The target is a glycosyltransferase family 4 protein from Rhodobacterales, possibly a single domain of it: ETALKLMSVGRLVEKTGFDRLIAAMALLPQDLDWHWTHIGGGGLSDLLQDMAEDAGIAQRITWRGACDQPEVIAAMRASDLFVLPSRVAADGDRDGLPNVLMEAASQLLPILSTPVSAIPEFIDSGTHGLLSKDDPKALAEAILSLAHNPKMAQDMAEAALLRLRRDFGMDPGIAQLVTRLDTMLQGS

The starting binder is an antibody Fv, with heavy (HC) and light (LC) chains: VH: EVQLVESGGGLVQPKGSLKLSCAASGFFFDIYAMNWVRQAPGKGLEWVARIEPESDDYATYYADSVKDRFTISRDDSQSMLYLQMNNLKTEDTAMYYCVREFLGREGEELVTYFSYWGQGTLVTVSA VL: DIQMTQSTSSLSASLGDRVTISCRASQDISKYLNWYQQKPDGTVKVLIYYASNLRSGVPSRFSGSGSGTDYSLTISNLEQEDIATYFCQQTYSFPPTFGGGTKLEIK

Predicted starting complex, target first:
């Protein structure tokens, strides 16, 4: 049909793993039509953009910098796949469950992430999204699997939304996001 | 900017040993396979050794001419590549280049090439 | 091992000329062929990969062609900065092997 639209949100630092994602995108078949939009900046921004140029894929990536929540949600609604390739930092430091995963789930956006930190507490791989190893080959295989199986991807997105409502439904920010989605679907 | 800076070359007698180092910067070192390539004076290029990244268990490969004498290794935390050279022969006299490998795709084919090369470090094995 | 032969070891040409450098493999290598430039100061960079793909940042006057066992690198409109030695390399079968090189000089 049309290009696979990937998006990601996060700081451009070692623990967010976007270097692995760039390497993974460089391994995708050239005849796969895709575009990747990243929201967020950070200390590795210039280095990551240089890496994308070196790999010959810079023109297929949009680097948007920081955006407010309405802009992030709009980007999620315009996308086919959310990718968060988090890593454990060298010092073993860990984040809690990233809000961006809950935001993607609230918008019925299929999720590809990694089994680090608290992510597996929300995502059972194969049910609510896919959890891949953070190496480039594994990420590329997971992206291809989701690109070639849109029904599976949508089923997992629906399961993730259900889990979000059941386990996080009392969070006012999450409830508002889900309510706005329901309104848009009814009005369309 | 990608930089690969070799060091540790010098003059050594046959059967001696030498350890080469390559300091890498300007790229995410730990996801790339790394290589050593050498060039004897007035001659062409010869691939010497290869080490894969951690995701492929740091697998190592050697040219037949150096097998069992040379050992390639890496330290990803310091972005360093090494070549331990033992039982050196006069035929090992060469400029040794630290080389980064690129893996990508062209259509259905996986393609590879040596994307960045250092300036080299000279090893002279002379009696 | 696959042998790579560059039959011309040295080549002289004038500025503005069109120059073709040949490379022959000892067996079919299915376009798994790269071209490298080594400047007189020793600096090496990749120009062409997979027989005909131009590396980002390499001037468009460089082109590669060939299939099977026979490959060539062409430089159109030769410039002073093109003084270098050019090496082909196959990556079809392990170990990767290089041609003997073709040294290009400008008269």
């Amino acid at each position: 049909e049309t290009a696979l639209k990937l998006m990601s949100v996060g700081r451009l630092v070692e623990k967010t793993g976007f270097d692995r994602l760039i390497a993974a995108m460089a391994l995708l078949p050239q005849d796969l039509d895709w575009h990747w939009t990243h929201i967020g900046g950070g200390g590795l921004s210039d280095l990551l953009q240089d890496m994308a140029e070196d790999a010959g894929i810079a023109q297929r990536i949009t680097w948007r910098g920081a955006c407010d929540q309405p802009e992030v949600i709009a980007a999620m609604r315009a996308s086919d796949l959310f990718v968060l390739p988090s890593r454990v930092a060298a010092d073993g430091d860990r984040d809690g469950l990233p809000n961006v995963l809950m935001e993607a789930a609230s918008q019925l956006l299929p999720i590809l992430s990694t089994p680090v930190s608290a992510i597996p507490e929300f995502i059972d791989s194969g049910t609510h999204g896919l959890l891949s190893k953070d190496d480039p080959k594994a990420l590329a295989e997971a992206i291809l699997s989701l690109a070639h199986n849109p029904k599976m991807a949508q089923d997992m997105a629906e399961a993730a939304l259900l889990r979000l409502r059941r386990d996080f439904g009392m969070d006012p920010g999450i409830a508002q996001l889900v309510t706005r989605l329901d309104t848009m679907l009814q009005g369309s | 900017e990608v930089q690969l800076v070799e060091s540790g070359g010098g003059l050594v007698q046959p059967k001696g040993s030498l350890k080469l180092s390559c300091a890498a910067s300007g790229f995410f070192f730990d996801i790339y396979a790394m290589n050593w390539v050498r060039q004897a004076p007035g001659k062409g290029l010869e691939w010497v050794a290869r080490i894969e990244p951690e995701s492929d268990d740091y697998a190592t490969y050697y040219a037949d001419s150096v097998k069992d004498r040379f050992t390639i290794s890496r330290d990803d935390s310091q972005s360093m590549l090494y070549l331990q050279m033992n039982n050196l022969k006069t035929e090992d006299t060469a400029m040794y280049y630290c080389v980064r490998e690129f893996l990508g795709r062209e259509g259905e084919e996986l393609v590879t090439y040596f994307s960045y090369w250092g300036q080299g470090t000279l090893v002279t094995v002379s009696a | 091992d696959i042998q790579m032969t560059q039959s011309t070891s040295s080549l002289s040409a004038s500025l503005g000329d069109r120059v073709t450098i040949s490379c022959r493999a000892s067996q079919d290598i299915s376009k798994y062929l790269n071209w490298y430039q080594q400047k007189p100061d020793g600096t090496v960079k990749v120009l062409i990969y997979y027989a005909s793909n131009l590396r980002s940042g390499v001037p468009s006057r460089f082109s590669g062609s060939g299939s099977g066992t026979d490959y060539s690198l062409t430089i159109s409109n030769l410039e002073q900065e093109d003084i270098a030695t050019y090496f082909c390399q196959q990556t079809y079968s392990f170990p990767p092997t290089f041609g003997g090189g073709t040294k290009l000089e400008i008269k």

Numbering runs sequentially along each chain, and residues without HC or LC belong to the target. The site is largely helical. CDR-H1 faces Asp19, Arg20 and a hydrophobic patch of Leu44, Leu47, Leu48 and Met51, while CDR-H2 lies near Asp135. CDR-H3 follows Leu27 through Gln30 and meets CDR-L2 at Asp54. All structures and outcomes here are computed, with a predicted interface score judging each design in place of an experiment.

## Design 1: HC I31W/R105K

HC Ile31 rests against Arg20. HC Arg105 lies along Leu27, Leu28 and Pro29, hydrogen-bonding to the Leu27 backbone and, through its own backbone, to Gln30. Relative to the start, computed binding goes down sharply, and no reliable pose emerges. Tryptophan may be too bulky, or lysine may fail to replace arginine's flat guanidinium group.

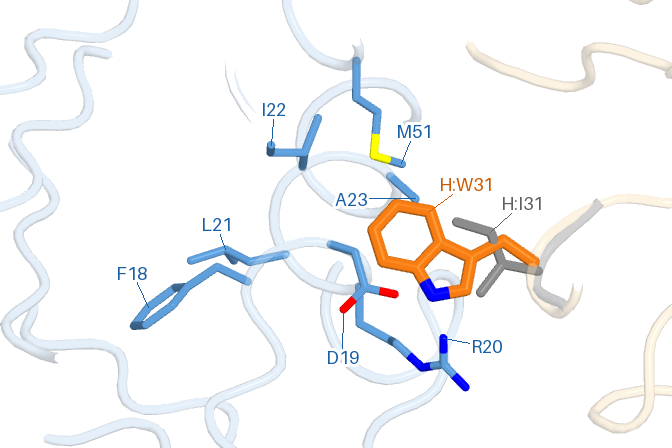
HC I31W overlaid on the earlier pose near Asp19, Arg20 and Met51, with the old side chain gray, the new one orange and target residues blue. These views use one predicted model apiece and draw its polar contacts as dashes; only those that persist from model to model count as bonds in the text.

## Design 2: HC Y116L

HC Tyr116 sits against Asp54 and hydrogen-bonds to it. Leucine here is predicted to weaken binding, leaving the antibody's placement uncertain. It has neither the ring nor the hydroxyl, so it probably makes a poor partner for a carboxylate. The starting design remains the reference.

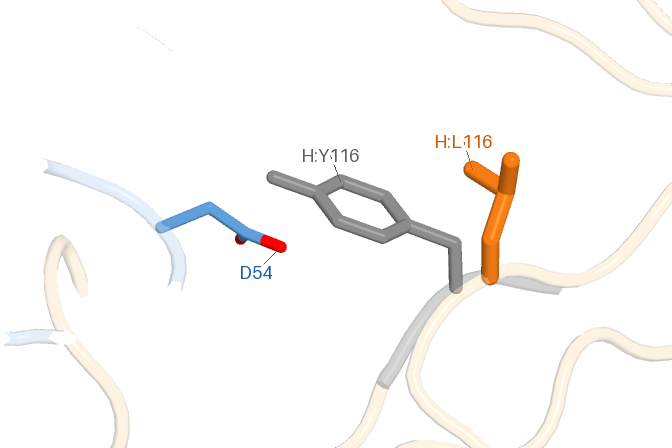
HC Y116L beside Asp54.

## Design 3: HC E106P and LC R55K

HC Glu106 hydrogen-bonds to Gln30, and LC Arg55 forms a salt bridge with Asp54. The modelled interface improves, and both mutations are carried forward. LC Lys55 keeps the salt bridge, while HC Pro106 makes no consistent contact. Proline might usefully stiffen CDR-H3, but the contacts do not explain the gain, and neither mutation can be credited alone.

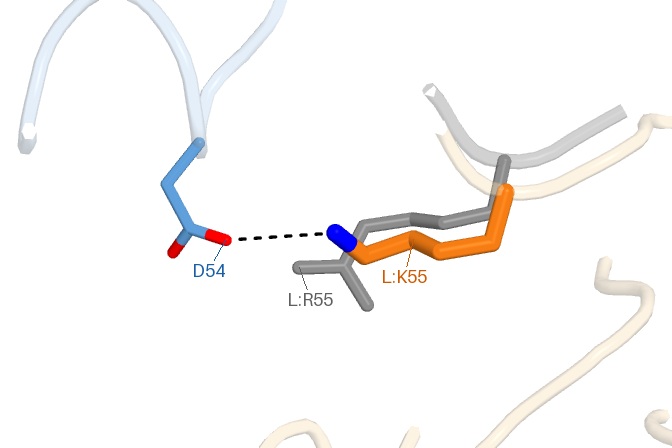
LC R55K beside Asp54.

## Design 4: HC F28Y/S55E/R105W

HC Phe28 nestles among Asp19, Leu44, Leu47, Leu48 and Met51. HC Ser55 leans on Asp135, and HC Arg105 follows Leu27 to Pro29. The combination is far inferior by the score and yields no trustworthy pose. Each change could hurt: tyrosine brings a hydroxyl to a greasy patch, glutamate puts one acid beside another, and tryptophan may lose the bond to the Leu27 backbone.

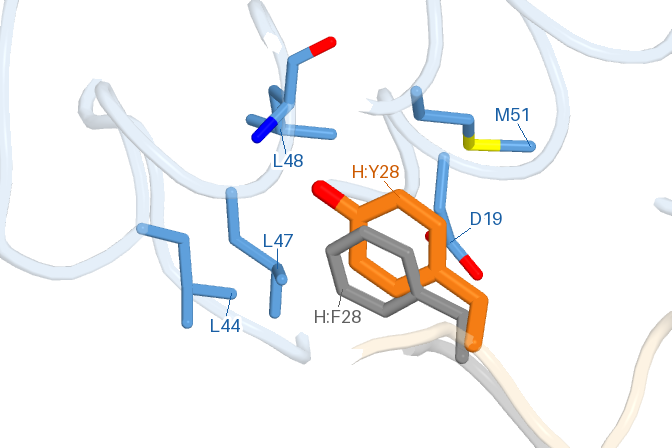
HC F28Y overlaid on the earlier pose among Asp19, Leu44, Leu47, Leu48 and Met51.

## Design 5: HC D30N

HC Asp30 lies close to the like-charged Asp19 and, in the best design so far, forms salt bridges with Arg20 and Arg87. Asparagine is predicted to weaken binding greatly, and the pose becomes unreliable. Since the shape hardly changes, charge is the likely cause. Attraction to two arginines apparently outweighs repulsion from one aspartate.

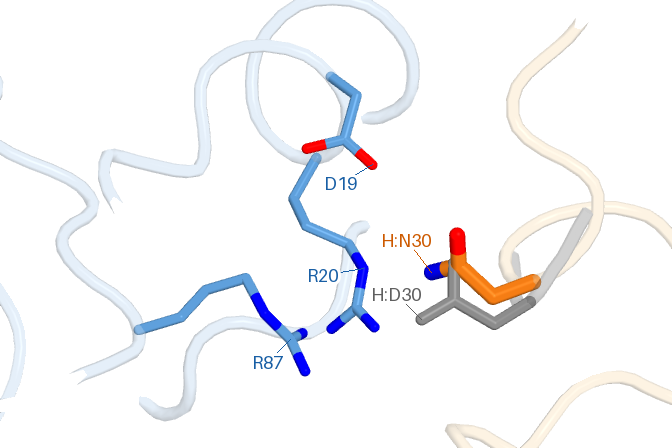
HC D30N with Asp19, Arg20 and Arg87.

## Design 6: HC D56T/R100V/F102I

HC Asp56 pairs with Lys137, HC Arg100 pairs with Asp54, and HC Phe102 covers Ala55. The modelled interface deteriorates severely, with no dependable placement of the antibody. Removing two salt bridges and an aromatic ring at once is a plausible cause, though their shares cannot be separated.

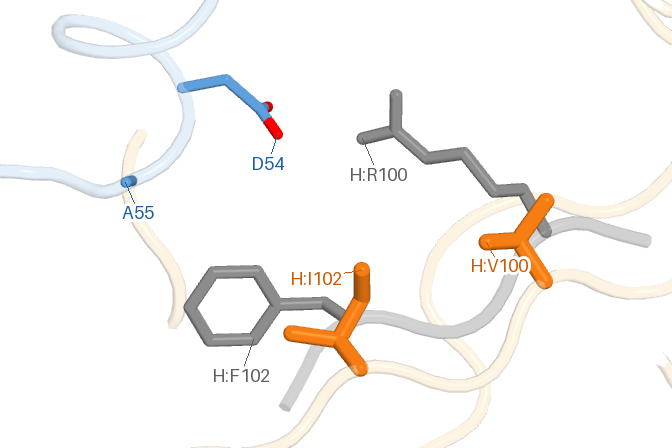
HC R100V/F102I near Asp54 and Ala55.

## Design 7: HC R105L

HC Arg105 hydrogen-bonds to the Leu27 backbone and lies against Leu28 and Pro29. Leucine alone is computed to be highly unfavorable, and no convincing pose remains. The neighboring side chains are nonpolar, but leucine cannot donate a side-chain hydrogen bond. Arginine probably suits this spot by combining reach, a flat packing surface and a polar tip.

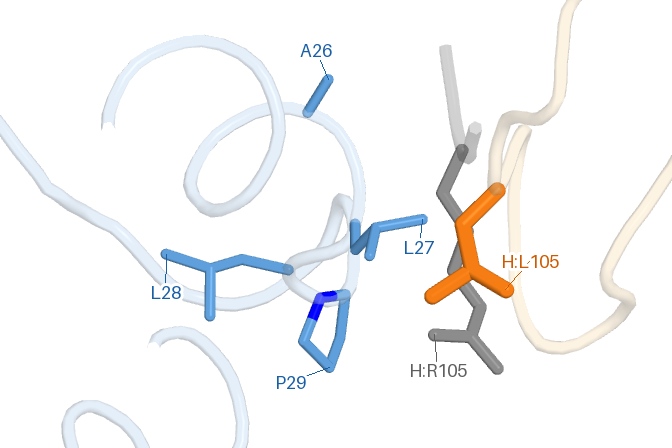
HC R105L along Ala26, Leu27, Leu28 and Pro29.

## Design 8: HC S55I/G107R

HC Ser55 touches Asp135, while HC Gly107 only grazes Gln30. Computed binding drops steeply, and the pose is unresolved. Isoleucine may crowd the aspartate with a nonpolar group, or CDR-H3 may need glycine's backbone freedom.

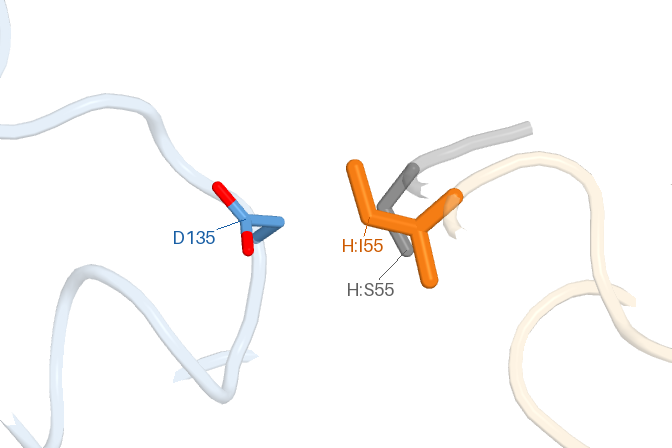
HC S55I beside Asp135.

## Design 9: HC G107Y

This time HC Gly107, with its slight contact to Gln30, changes alone. The design is inferior by the score. HC Tyr107 still only brushes Gln30, so the ring adds little interface. The contacts do not explain the loss, although a cost to loop shape would fit both replacements of this glycine.

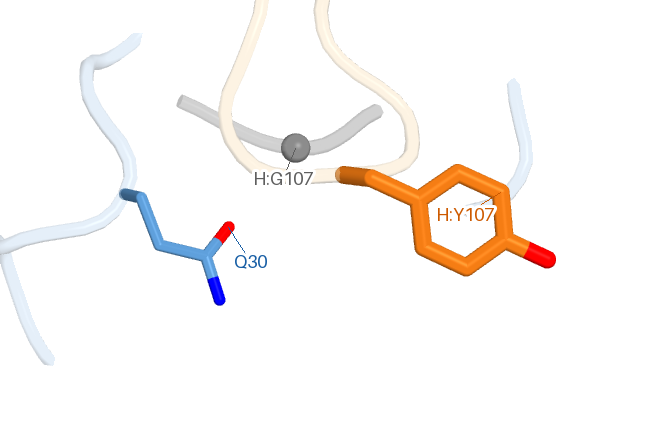
HC G107Y near Gln30.

## Design 10: HC F27W/R100A/R105V

HC Phe27 skims Leu47, HC Arg100 forms a salt bridge with Asp54, and HC Arg105 holds the Leu27 backbone. Together the mutations are predicted to weaken binding markedly, leaving no credible pose. Losing HC Arg105 could be enough, as design 7 suggests, so little can be concluded about the other two positions.

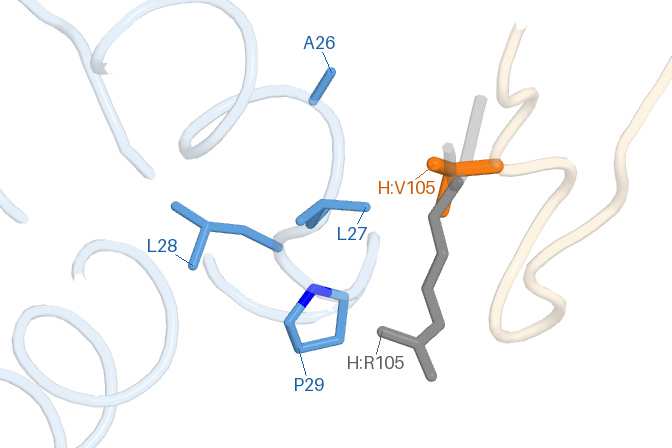
HC R105V overlaid on the earlier pose beside Ala26 through Pro29.

## Design 11: HC Y32N

HC Tyr32 makes only marginal contact with Met51. With asparagine, the modelled interface deteriorates badly and the pose is uncertain. So small a contact does not account for this. The ring may instead support the antibody's own loops, holding other residues in place.

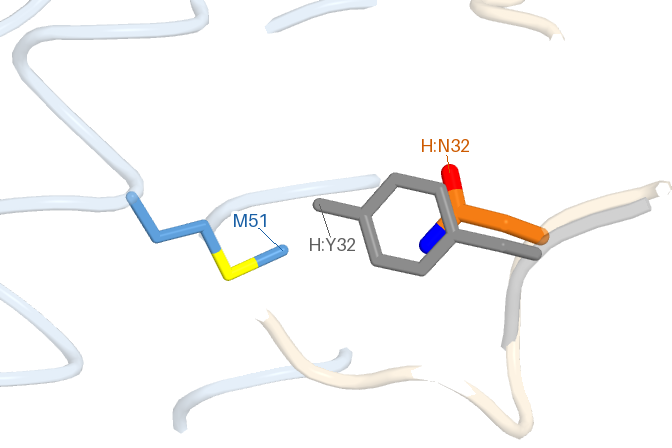
HC Y32N near Met51.

## Design 12: HC I31L

HC Ile31 rests on Arg20. With its isomer leucine, computed binding goes up, and the mutation joins those from design 3 in the best design so far. HC Leu31 keeps Arg20 and also reaches Asp19 and Pro136. Branching one carbon farther from the backbone seems to let it fill this space better, without the bulk of tryptophan.

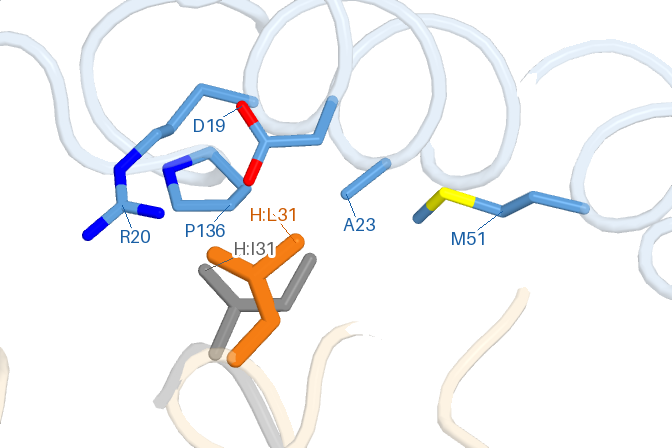
HC I31L among Asp19, Arg20, Ala23, Met51 and Pro136.

## Design 13: HC P106K

HC Pro106 now lies just within reach of Gln30. Lysine is computed to be unfavorable, even though it packs against Gln30 and hydrogen-bonds to it. The original glutamate also made a hydrogen bond there, so proline's constraint on the loop may be worth more than that bond.

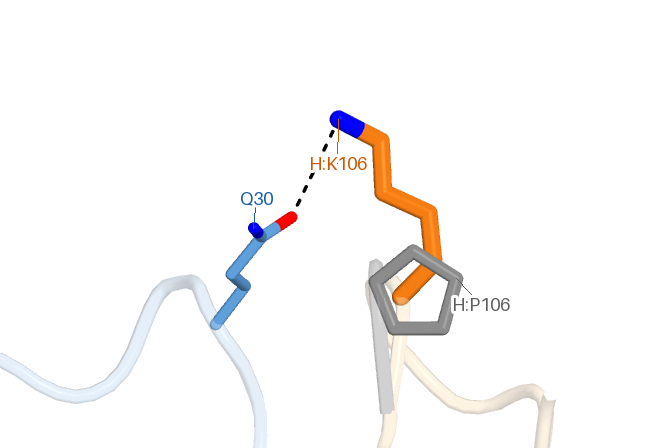
HC P106K beside Gln30.

## Design 14: HC F28P/L31I/S55T

HC Phe28 fills the hydrophobic patch, HC Leu31 contacts Asp19, Arg20 and Pro136, and HC Ser55 meets Asp135. This design is greatly inferior by the score and has no settled pose. Returning to isoleucine undoes a predicted gain, but earlier designs tolerated that residue. Proline is a likelier culprit, since it removes a large ring and restricts the CDR-H1 backbone, though threonine may contribute.

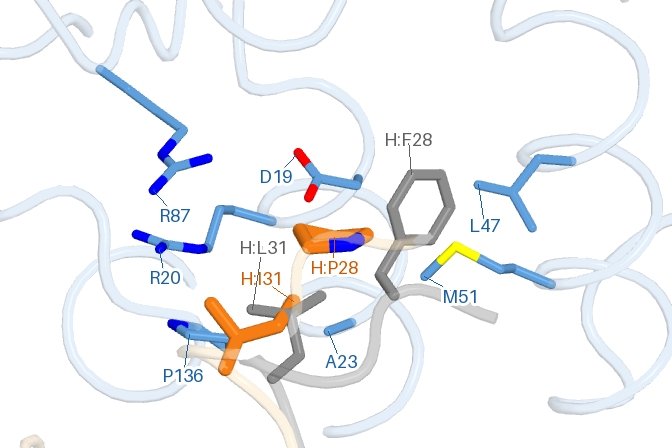
HC F28P/L31I with Asp19, Arg20, Leu47, Met51 and Pro136.

## Design 15: HC D56Y and LC S56R

HC Asp56 forms a salt bridge with Lys137, and LC Ser56 lightly touches Glu53. Computed binding falls a long way, and the antibody cannot be placed reliably. Tyrosine gives up the charge pair, and arginine, although complementary to glutamate, may be too large here. Either could be responsible.

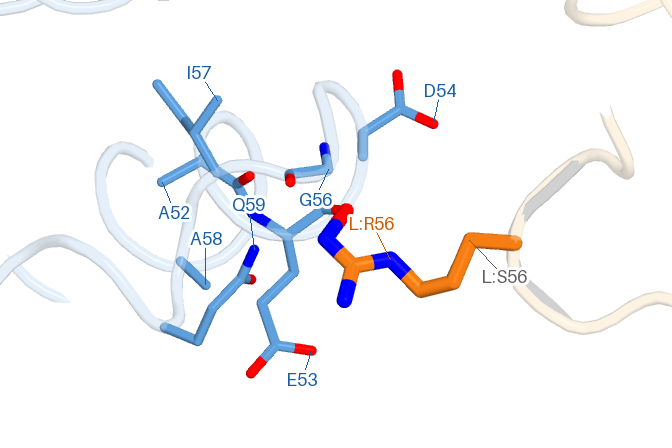
LC S56R near Glu53, Asp54 and Gly56.

## Design 16: HC G26R/G104T/Y113F

HC Gly26 grazes Leu47, HC Gly104 grazes Ala26 and Leu27, and HC Tyr113 has no persistent target contact. The trio is predicted to strengthen binding and is carried forward. HC Thr104 hydrogen-bonds to the Ala26 backbone, while HC Arg26 remains peripheral and HC Phe113 makes no lasting contact.

Hydrogen bonds also appear from LC Lys55 to the Asp54 backbone and from LC Ser56 to the Glu53 backbone, suggesting a small shift in how the antibody sits. Threonine offers the most direct explanation, but no design isolates it.

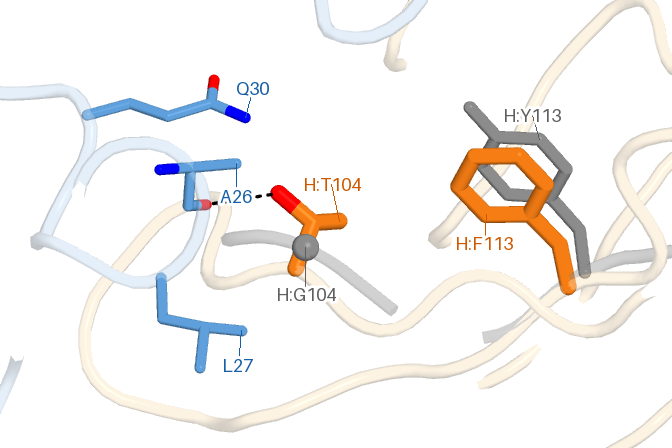
HC G104T/Y113F with Ala26, Leu27 and Gln30.

## Design 17: LC N53Y

LC Asn53 sits at the fringe of the interface, just touching Gln30. Computed binding is essentially unchanged, and the mutation is not kept. LC Tyr53 makes the same faint contact, so there appears to be room for a ring but little for it to engage.

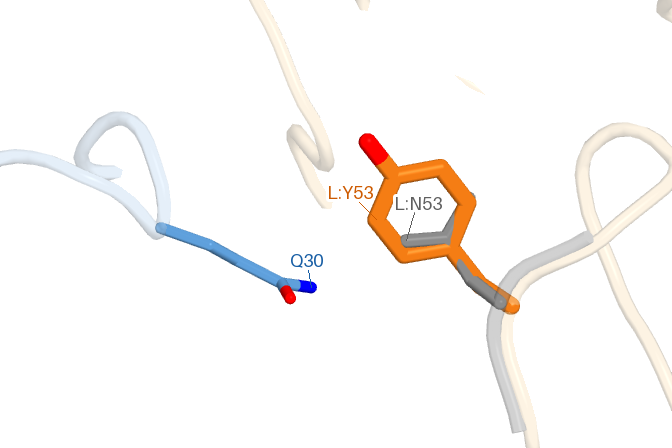
LC N53Y near Gln30.

## What the target wants from a binder

Design 16 is the best overall, carrying HC G26R/I31L/G104T/E106P/Y113F and LC R55K. It is far superior to the start by the score, and its interface is predicted with confidence.

Its sequence is: VH: EVQLVESGGGLVQPKGSLKLSCAASRFFFDLYAMNWVRQAPGKGLEWVARIEPESDDYATYYADSVKDRFTISRDDSQSMLYLQMNNLKTEDTAMYYCVREFLTRPGEELVTFFSYWGQGTLVTVSA VL: DIQMTQSTSSLSASLGDRVTISCRASQDISKYLNWYQQKPDGTVKVLIYYASNLKSGVPSRFSGSGSGTDYSLTISNLEQEDIATYFCQQTYSFPPTFGGGTKLEIK

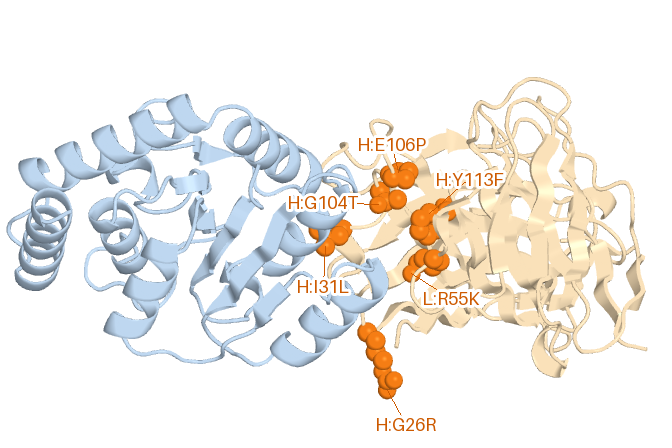
The whole final complex, with the target pale blue, the binder pale orange and side chains that differ from the start shown as orange spheres.

In CDR-H1, the predictions favor a negative charge at HC Asp30 for Arg20 and Arg87, and a medium-sized nonpolar side chain, HC Leu31, against Asp19, Arg20 and Pro136. HC Phe28 supplies a nonpolar ring for the leucine and methionine patch, although it is only ever replaced in combination.

Along Ala26 to Gln30, they favor hydrogen bonds to the target's backbone, from the long HC Arg105 and probably the small, polar HC Thr104. HC Leu103 and HC Phe102 provide nonpolar cover for Leu27 and Ala55. Around Asp54, the preferred arrangement is positive charge from HC Arg100 and LC Lys55 together with the hydroxyl of HC Tyr116, while the small LC Ser56 reaches the Glu53 backbone.

The predictions argue against neutralizing HC Asp30 or trading HC Arg105 or HC Tyr116 for a purely nonpolar side chain. With weaker evidence from combined mutations, they also favor keeping HC Ser55 small and HC Asp56 acidic. Finally, they favor retaining HC Tyr32, HC Pro106 and HC Gly107, which hardly touch the target but may shape the loops that do.